The target is a bacterial protein containing a DUF1971 domain. Its site combines an exposed strand, a patch of aromatic side chains and several lysines, and the binder is a nanobody.

Target sequence: MISPVLPGNVQKYAETPMFTETSVPKKLLGLDDNKPGVWGRIVVIQGQLDYIIPGSPEQRYRLSPEQYGIIRPTELHRVELVGNVRFKVEFLKKGKGAEA

Starting nanobody: QVQLVETGGGLVQPGGSLRLSCTASGFTISSSLMNWVRQAPGKGLEWLSGISAEEGVPYYADSVKGRFTISRDNAKNTLYLQMNSLQPDDTAVYFCAKDRSSWGPAASEEDFDIWGQGTQVTVSS

Predicted structure:
Amino acid sequence: MISPVLPGNVQKYAETPMFTETSVPKKLLGLDDNKPGVWGRIVVIQGQLDYIIPGSPEQRYRLSPEQYGIIRPTELHRVELVGNVRFKVEFLKKGKGAEA
Amino acid sequence: QVQLVETGGGLVQPGGSLRLSCTASGFTISSSLMNWVRQAPGKGLEWLSGISAEEGVPYYADSVKGRFTISRDNAKNTLYLQMNSLQPDDTAVYFCAKDRSSWGPAASEEDFDIWGQGTQVTVSS
Repeated sequence: MISPVLPGNVQKYAETPMFTETSVPKKLLGLDDNKPGVWGRIVVIQGQLDYIIPGSPEQRYRLSPEQYGIIRPTELHRVELVGNVRFKVEFLKKGKGAEA
Repeated sequence: QVQLVETGGGLVQPGGSLRLSCTASGFTISSSLMNWVRQAPGKGLEWLSGISAEEGVPYYADSVKGRFTISRDNAKNTLYLQMNSLQPDDTAVYFCAKDRSSWGPAASEEDFDIWGQGTQVTVSS
């Protein structure tokens, strides 16, 4: 299995709250994308979660505490629940600290 | 007409707290991704926090996480920023802003299409 990796020139600047199988936003269960220039990192604290990139072929990654997911800027994606889970999404961008 | 108006700024001692308010007219904040942004003297704009459209998922810049809390009151069409443990480095003009998109933390000022006029926060002994 080939997992995407973060570029070396991005830094975390934000994160979501912790989500569970009962609190995951509907936005993440459906197709969604990140803003231009914004990378995501799906960090599983407990349990498992599937990260899906639609396409031909569809790409599917099983995430766990040992395997984080990578959301590329503007790439359509969704998550699917496997069972009980605790996870968050970290957001990263190039070069610097906070900005607007 | 579309407008955002910030209130609640002022002078506060280090370690103090303030709550900022931002009242929207001409659009519904619960249908929008809303943000707080600040500009310290001589500095660029710094995104602080956002709250997503519809579901209201809060996001925080790492620099303010744990000290600042974003919230909204949909009945009053008002966005809030509770700021605790304020330090002199928090001195700035604070703006609320509407994001062009409905989800995700802001990455640049080009993400915002409606701005308020700002409210001054000064942290000084």

Numbering is sequential along each chain, not by an antibody scheme. At the start, the binder's CDR2 lies against target Thr16, Pro17, Phe19 and Pro25. In CDR3, Pro105 rests on target Tyr13, Ala14 and Phe91, Trp103 on target Lys27, and Asp99 pairs with target Lys35. All structures and effects on binding here are computed, not measured.

Trial 1. Once Ile29Val is made, the binder is predicted to grip about as tightly as the starting design. Neither side chain at this CDR1 position holds a contact with the target, which probably explains the indifference. Ile29 stays.

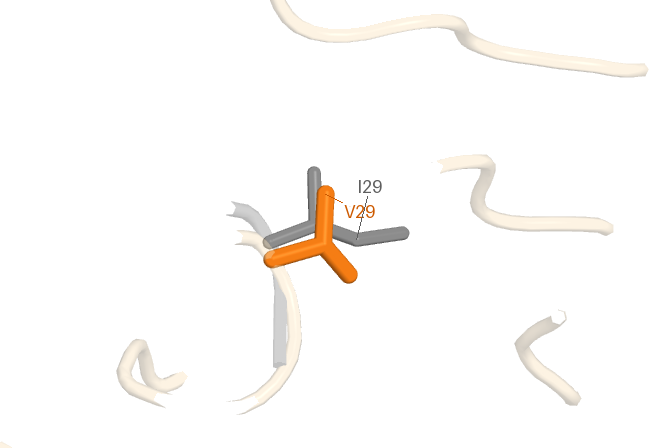
Ile29Val, with the old side chain gray and the new one orange; target residues, blue in close-ups, are too distant to appear. The close-ups each come from a single predicted structure, whose polar contacts are dashed; the description keeps to bonds found in a majority of the models.

Trial 2. With Pro105Gly and Glu109Trp, predicted affinity sinks far below that of the starting design. No reliable bound structure emerges. Glycine removes the ring that lay on target Tyr13, Ala14 and Phe91 and may loosen CDR3, but the bulky tryptophan could also contribute.

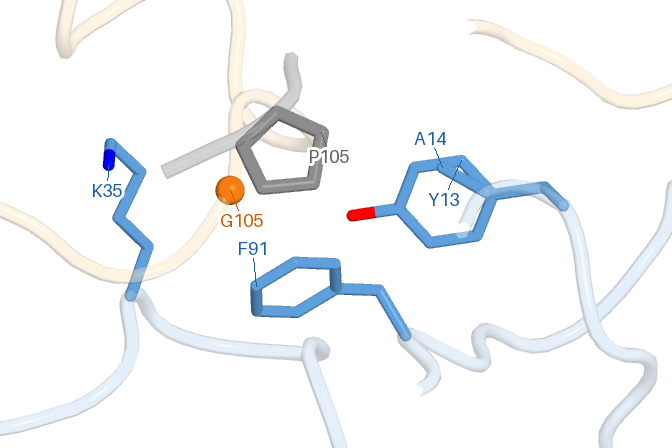
Pro105Gly beside target Tyr13, Ala14, Lys35 and Phe91.

Trial 3. Modelling suggests that Ser31Asp with Glu109Leu enhances recognition. Position 31 in CDR1 makes no lasting contact either way, while Leu109 in CDR3 grazes target Ala100 where glutamate held nothing. Binder Tyr60 gains a backbone hydrogen bond with target Glu15 as binder Asp62 loses one with target Tyr13. Removing a negative charge near target Glu99 may help, though neither replacement is tested alone. Both are carried forward.

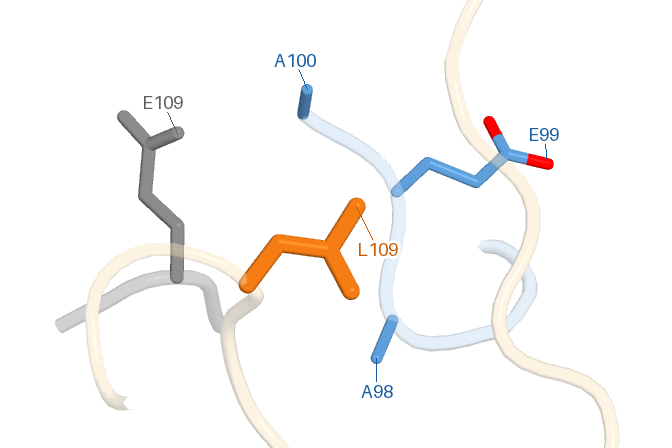
Glu109Leu beside target Ala98, Glu99 and Ala100.

Trial 4. The computed consequence of Ser101Glu with Leu109Trp is greatly weakened binding. Ser101 in CDR3 hydrogen-bonds to target Lys35, whereas glutamate only lies against it, despite the complementary charge. Tryptophan loses the light touch on target Ala100. Either loss may matter, and both replacements are dropped.

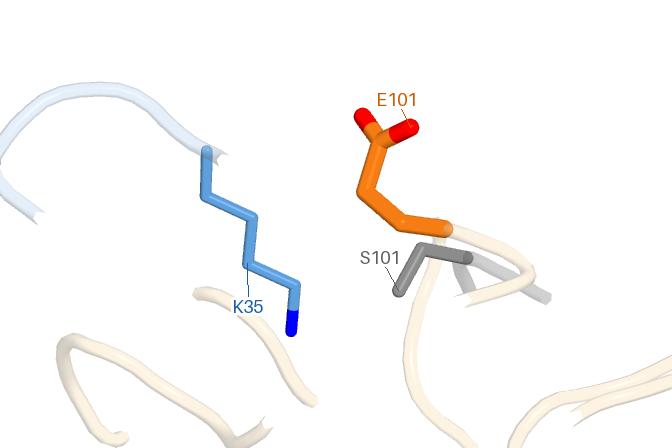
Ser101Glu beside target Lys35.

Trial 5. The Trp103Tyr variant is expected to associate more readily than the best design so far. Both rings lie on target Lys27, whose long aliphatic stem suits an aromatic face. The contacts do not explain the preference for tyrosine. Tyr103 is kept.

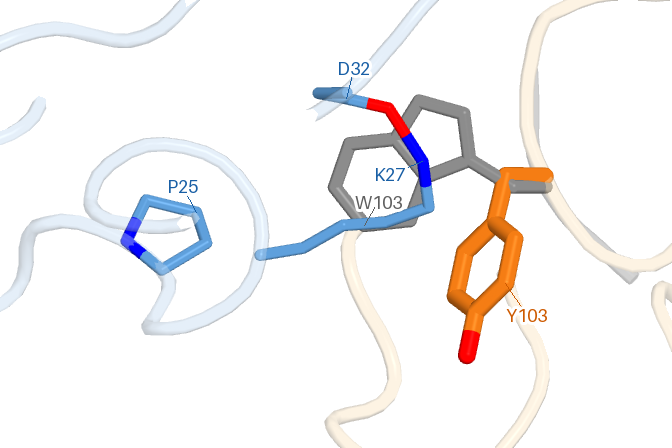
Trp103Tyr beside target Pro25, Lys27 and Asp32.

Trial 6. Once Pro105Met is made, the binder is predicted to grip far more loosely. Proline covers target Tyr13, Ala14 and Phe91 while its backbone hydrogen-bonds to Tyr13 and Lys35; the methionine variant cannot be placed with confidence. Hydrophobicity alone seems insufficient, pointing to the shape or rigidity of the ring. Pro105 stays.

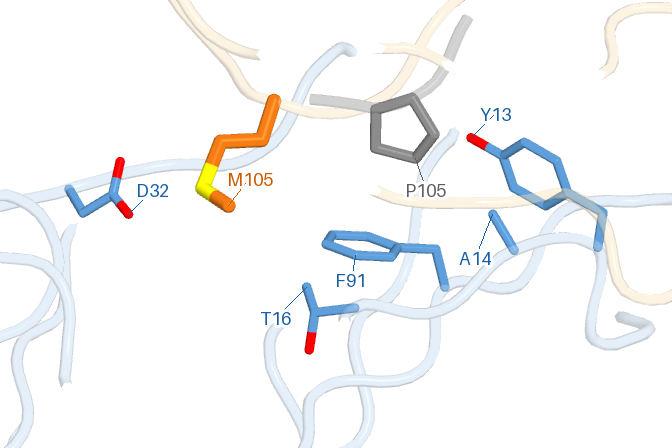
Pro105Met, laid onto the earlier design's pose, beside target Tyr13, Ala14, Thr16, Asp32 and Phe91.

Trial 7. The Ala106Leu variant's predicted affinity falls far below that of the best design so far. Alanine only brushes target Tyr13 and Lys35, and leucine leaves the binding mode uncertain. Its particular shape may fit this part of CDR3 poorly. Ala106 stays.

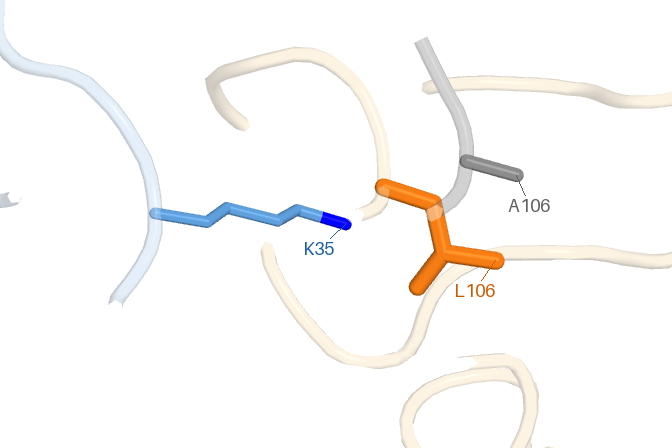
Ala106Leu beside target Lys35.

Trial 8. Modelling suggests that Tyr103Arg with Asp111Ser severely hinders recognition. Arginine trades the ring's contact with target Lys27 for a salt bridge to target Asp33, while position 111 still just skims target Lys35. Binder Pro105 loses its backbone hydrogen bonds and its contact with target Ala14, so the pair may shift CDR3. Neither is kept.

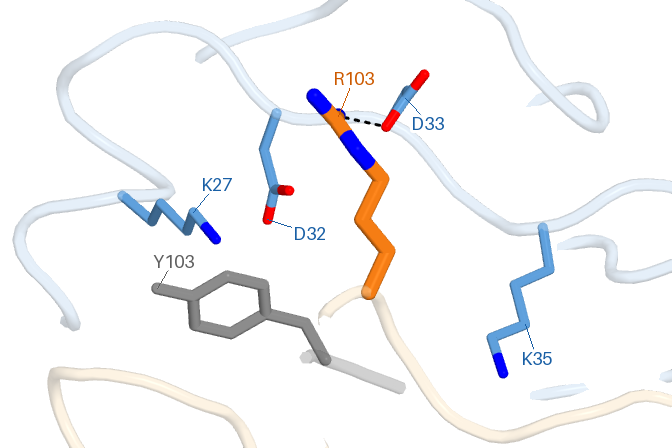
Tyr103Arg beside target Lys27, Asp32, Asp33 and Lys35.

Trial 9. The expected consequence of Ser101Thr with Pro105Ala is much weaker binding. No dependable complex is found. The pair alters both a hydrogen-bond partner of target Lys35 and the ring on the aromatic patch. Losing proline could suffice, given Pro105Met, but threonine's share is unknown. Both are dropped.

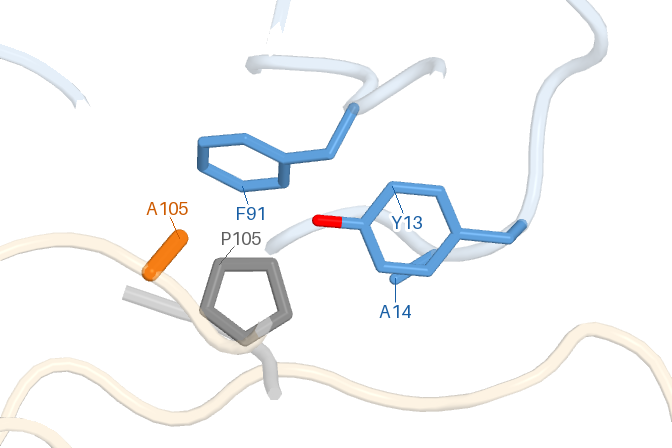
Pro105Ala beside target Tyr13, Ala14 and Phe91.

Trial 10. The Gly104Phe variant is predicted to associate far less readily than the best design so far. Glycine lightly touches target Lys35, and phenylalanine yields no trustworthy placement. CDR3 may lack room for a side chain here, or need backbone angles that favor glycine. Gly104 stays.

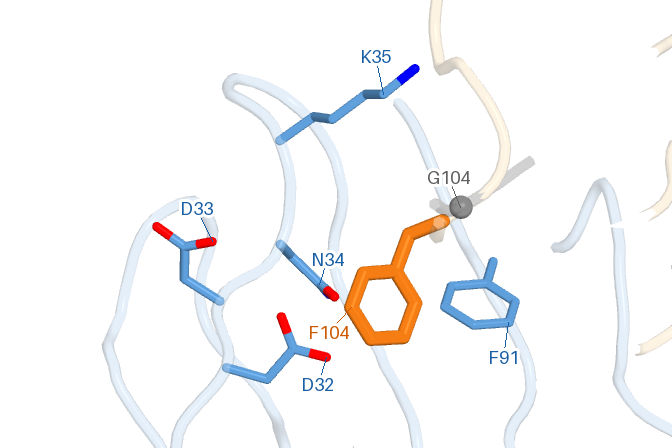
Gly104Phe beside target Asp32, Asp33, Asn34, Lys35 and Phe91.

Trial 11. Once Pro58Leu is made, the binder is predicted to grip more tightly. This CDR2 position lies on target Pro17 before and after, and binder Tyr60 now joins it, although binder Pro105 loses its hydrogen bond to target Tyr13. The more flexible leucine may allow a snugger nonpolar fit around Pro17. Leu58 is carried forward.

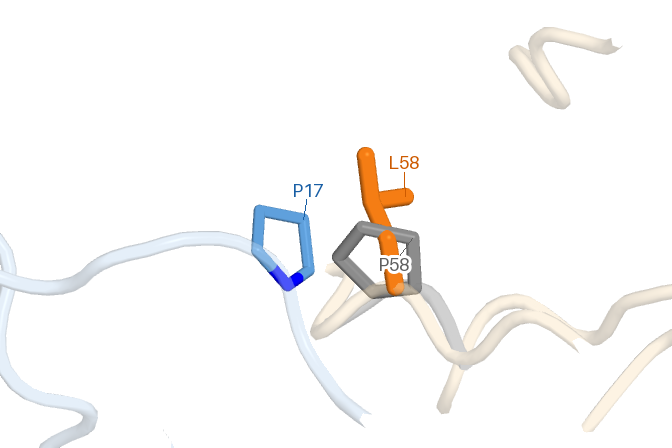
Pro58Leu beside target Pro17.

Trial 12. The Gly104Asn variant's computed affinity sinks far below that of the best design so far. Glycine's slight contact with target Lys35 again gives way to an uncertain complex. A modest polar side chain fares like a large aromatic one, suggesting a need for glycine itself, which is retained.

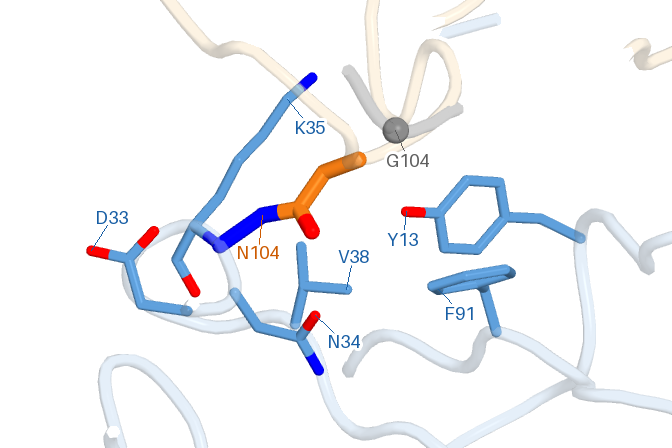
Gly104Asn beside target Tyr13, Asp33, Asn34, Lys35, Val38 and Phe91.

Trial 13. Modelling suggests that Asp99Gln greatly hinders recognition. The salt bridge to target Lys35 dwindles to a glancing contact, and binder Pro105 loses its backbone hydrogen bond to the same lysine. The charge probably helps position Lys35 for the rest of CDR3. Asp99 stays.

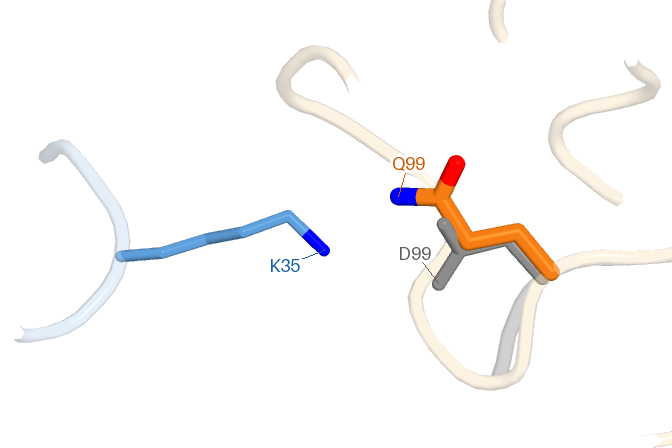
Asp99Gln beside target Lys35.

Trial 14. The predicted consequence of Glu55Gly with Ala107Gly is sharply weakened binding. Glu55 in CDR2 lies on target Pro25 and Lys26 and hydrogen-bonds to the backbone of Lys26 and Lys27, while Ala107 in CDR3 leans on target Lys35. The variant has no convincing bound arrangement. Lost side chains and added flexibility are plausible causes at either position, and neither replacement is kept.

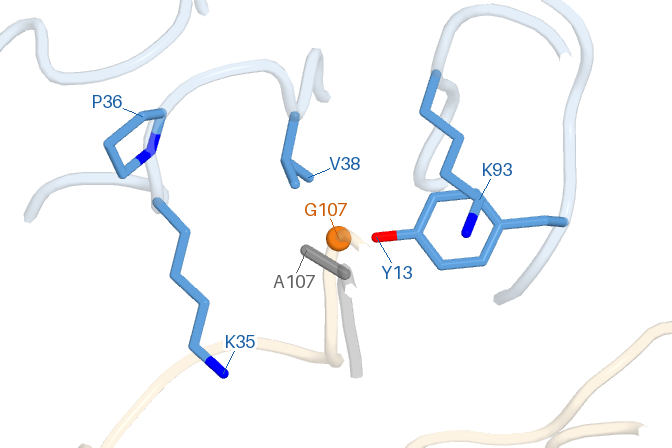
Ala107Gly beside target Tyr13, Lys35, Pro36, Val38 and Lys93.

Trial 15. The variant with Asp99Glu and Ala106Ile is expected to associate less readily than the best design so far. Position 99 keeps its salt bridge to target Lys35, and position 106 its backbone hydrogen bond to target Tyr13. However, binder Trp47 leaves target Ala98, and binder Leu109 leaves target Ala98 and Glu99. The added bulk may disturb the fit against the target's tail. The pair is dropped.

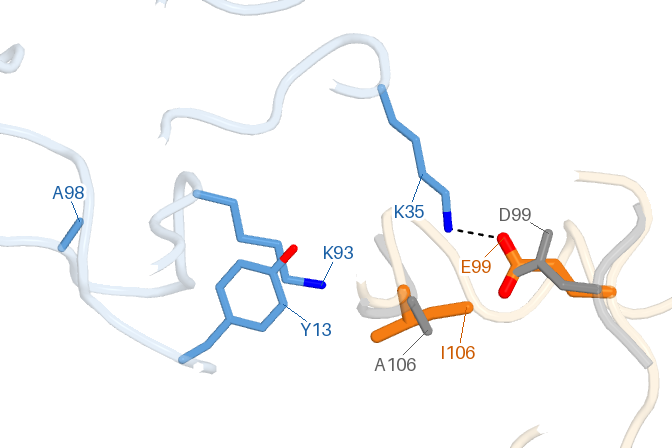
Ala106Ile and Asp99Glu beside target Tyr13, Lys35, Lys93 and Ala98.

Trial 16. Once Ile29Leu is made, the predicted grip is about as tight as before. Like isoleucine and valine, leucine here forms no lasting contact with the target. Ile29 stays.

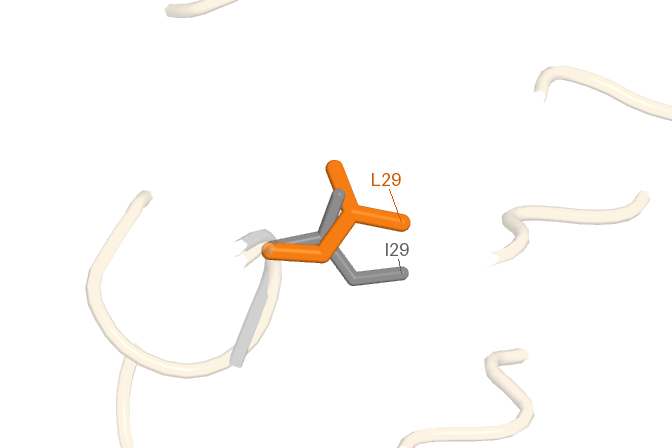
Ile29Leu, with no target residue near enough to draw.

Trial 17. The Ala107Trp variant's predicted affinity falls below that of the best design so far. Tryptophan reaches target Gly37, Val38 and Lys93 and forms hydrogen bonds there. Yet alanine's contact with target Lys35 disappears, as do those of binder Trp47 and Leu109 with target Ala98, and of Leu109 with target Glu99. The new contacts apparently do not repay the old. Ala107 stays.

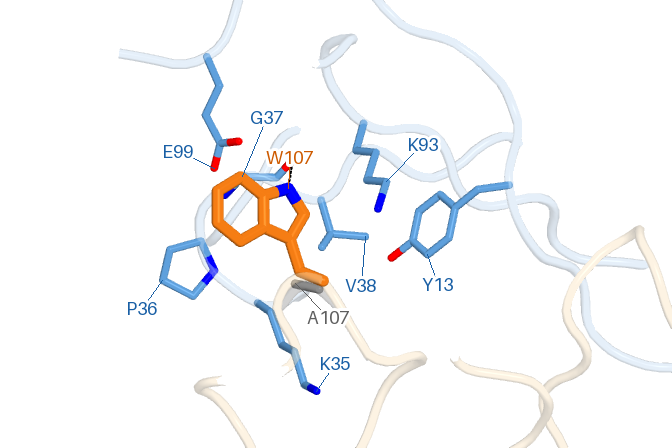
Ala107Trp beside target Tyr13, Lys35, Pro36, Gly37, Val38, Lys93 and Glu99.

Trial 18. Modelling suggests that Ala106Ile with Leu109Ile leaves recognition about the same. Ile106 keeps the backbone hydrogen bond to target Tyr13 and also nestles against that residue, while Ile109 gives up leucine's contacts with target Ala98, Glu99 and Ala100. Gain and loss may cancel. Tolerance of isoleucine at 106 suggests that size alone does not explain Ala106Leu. Neither replacement is kept.

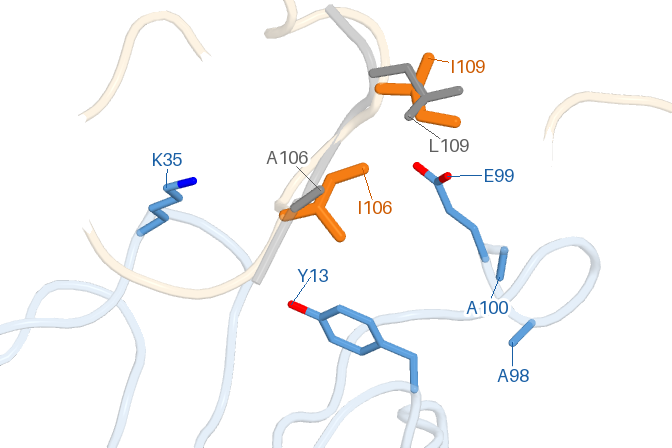
Ala106Ile and Leu109Ile beside target Tyr13, Lys35, Ala98, Glu99 and Ala100.

The best design overall carries Ser31Asp, Pro58Leu, Trp103Tyr and Glu109Leu. It is predicted to bind far better than the start, with a confidently modelled interface.

Final nanobody: QVQLVETGGGLVQPGGSLRLSCTASGFTISDSLMNWVRQAPGKGLEWLSGISAEEGVLYYADSVKGRFTISRDNAKNTLYLQMNSLQPDDTAVYFCAKDRSSYGPAASLEDFDIWGQGTQVTVSS

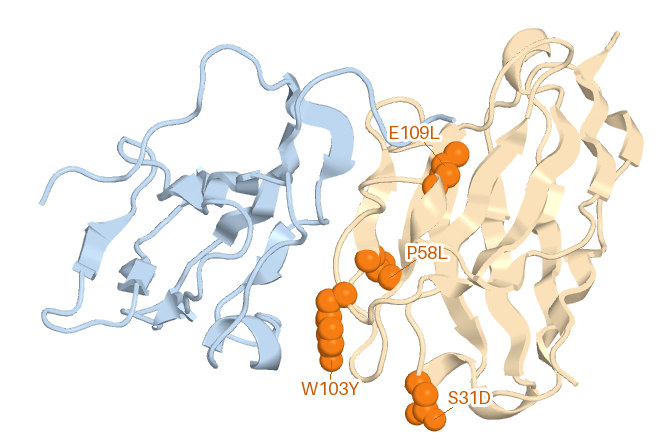
The whole final complex, with the target pale blue, the binder pale orange and side chains that differ from the start as orange spheres.

The predictions favor a CDR3 that surrounds target Lys35 and covers the patch of target Tyr13, Ala14 and Phe91. On the binder, that means an acid at 99, glycine at 104, proline at 105 and tyrosine rather than tryptophan at 103, against target Lys27. Alanine suits 106 and 107. Serine at 101 and leucine at 109, on the target's tail, also appear suitable, though that evidence comes from paired replacements. In CDR2, leucine at 58 is favored against target Pro17, and Glu55 is probably worth keeping for its bonds to the target backbone.

The predictions argue against neutralizing binder Asp99, replacing Gly104 or Pro105, and placing leucine at 106 or tryptophan at 107. Conservative changes at 29 offer little, and a new salt bridge or larger contact surface seems a poor trade when it displaces the existing fit.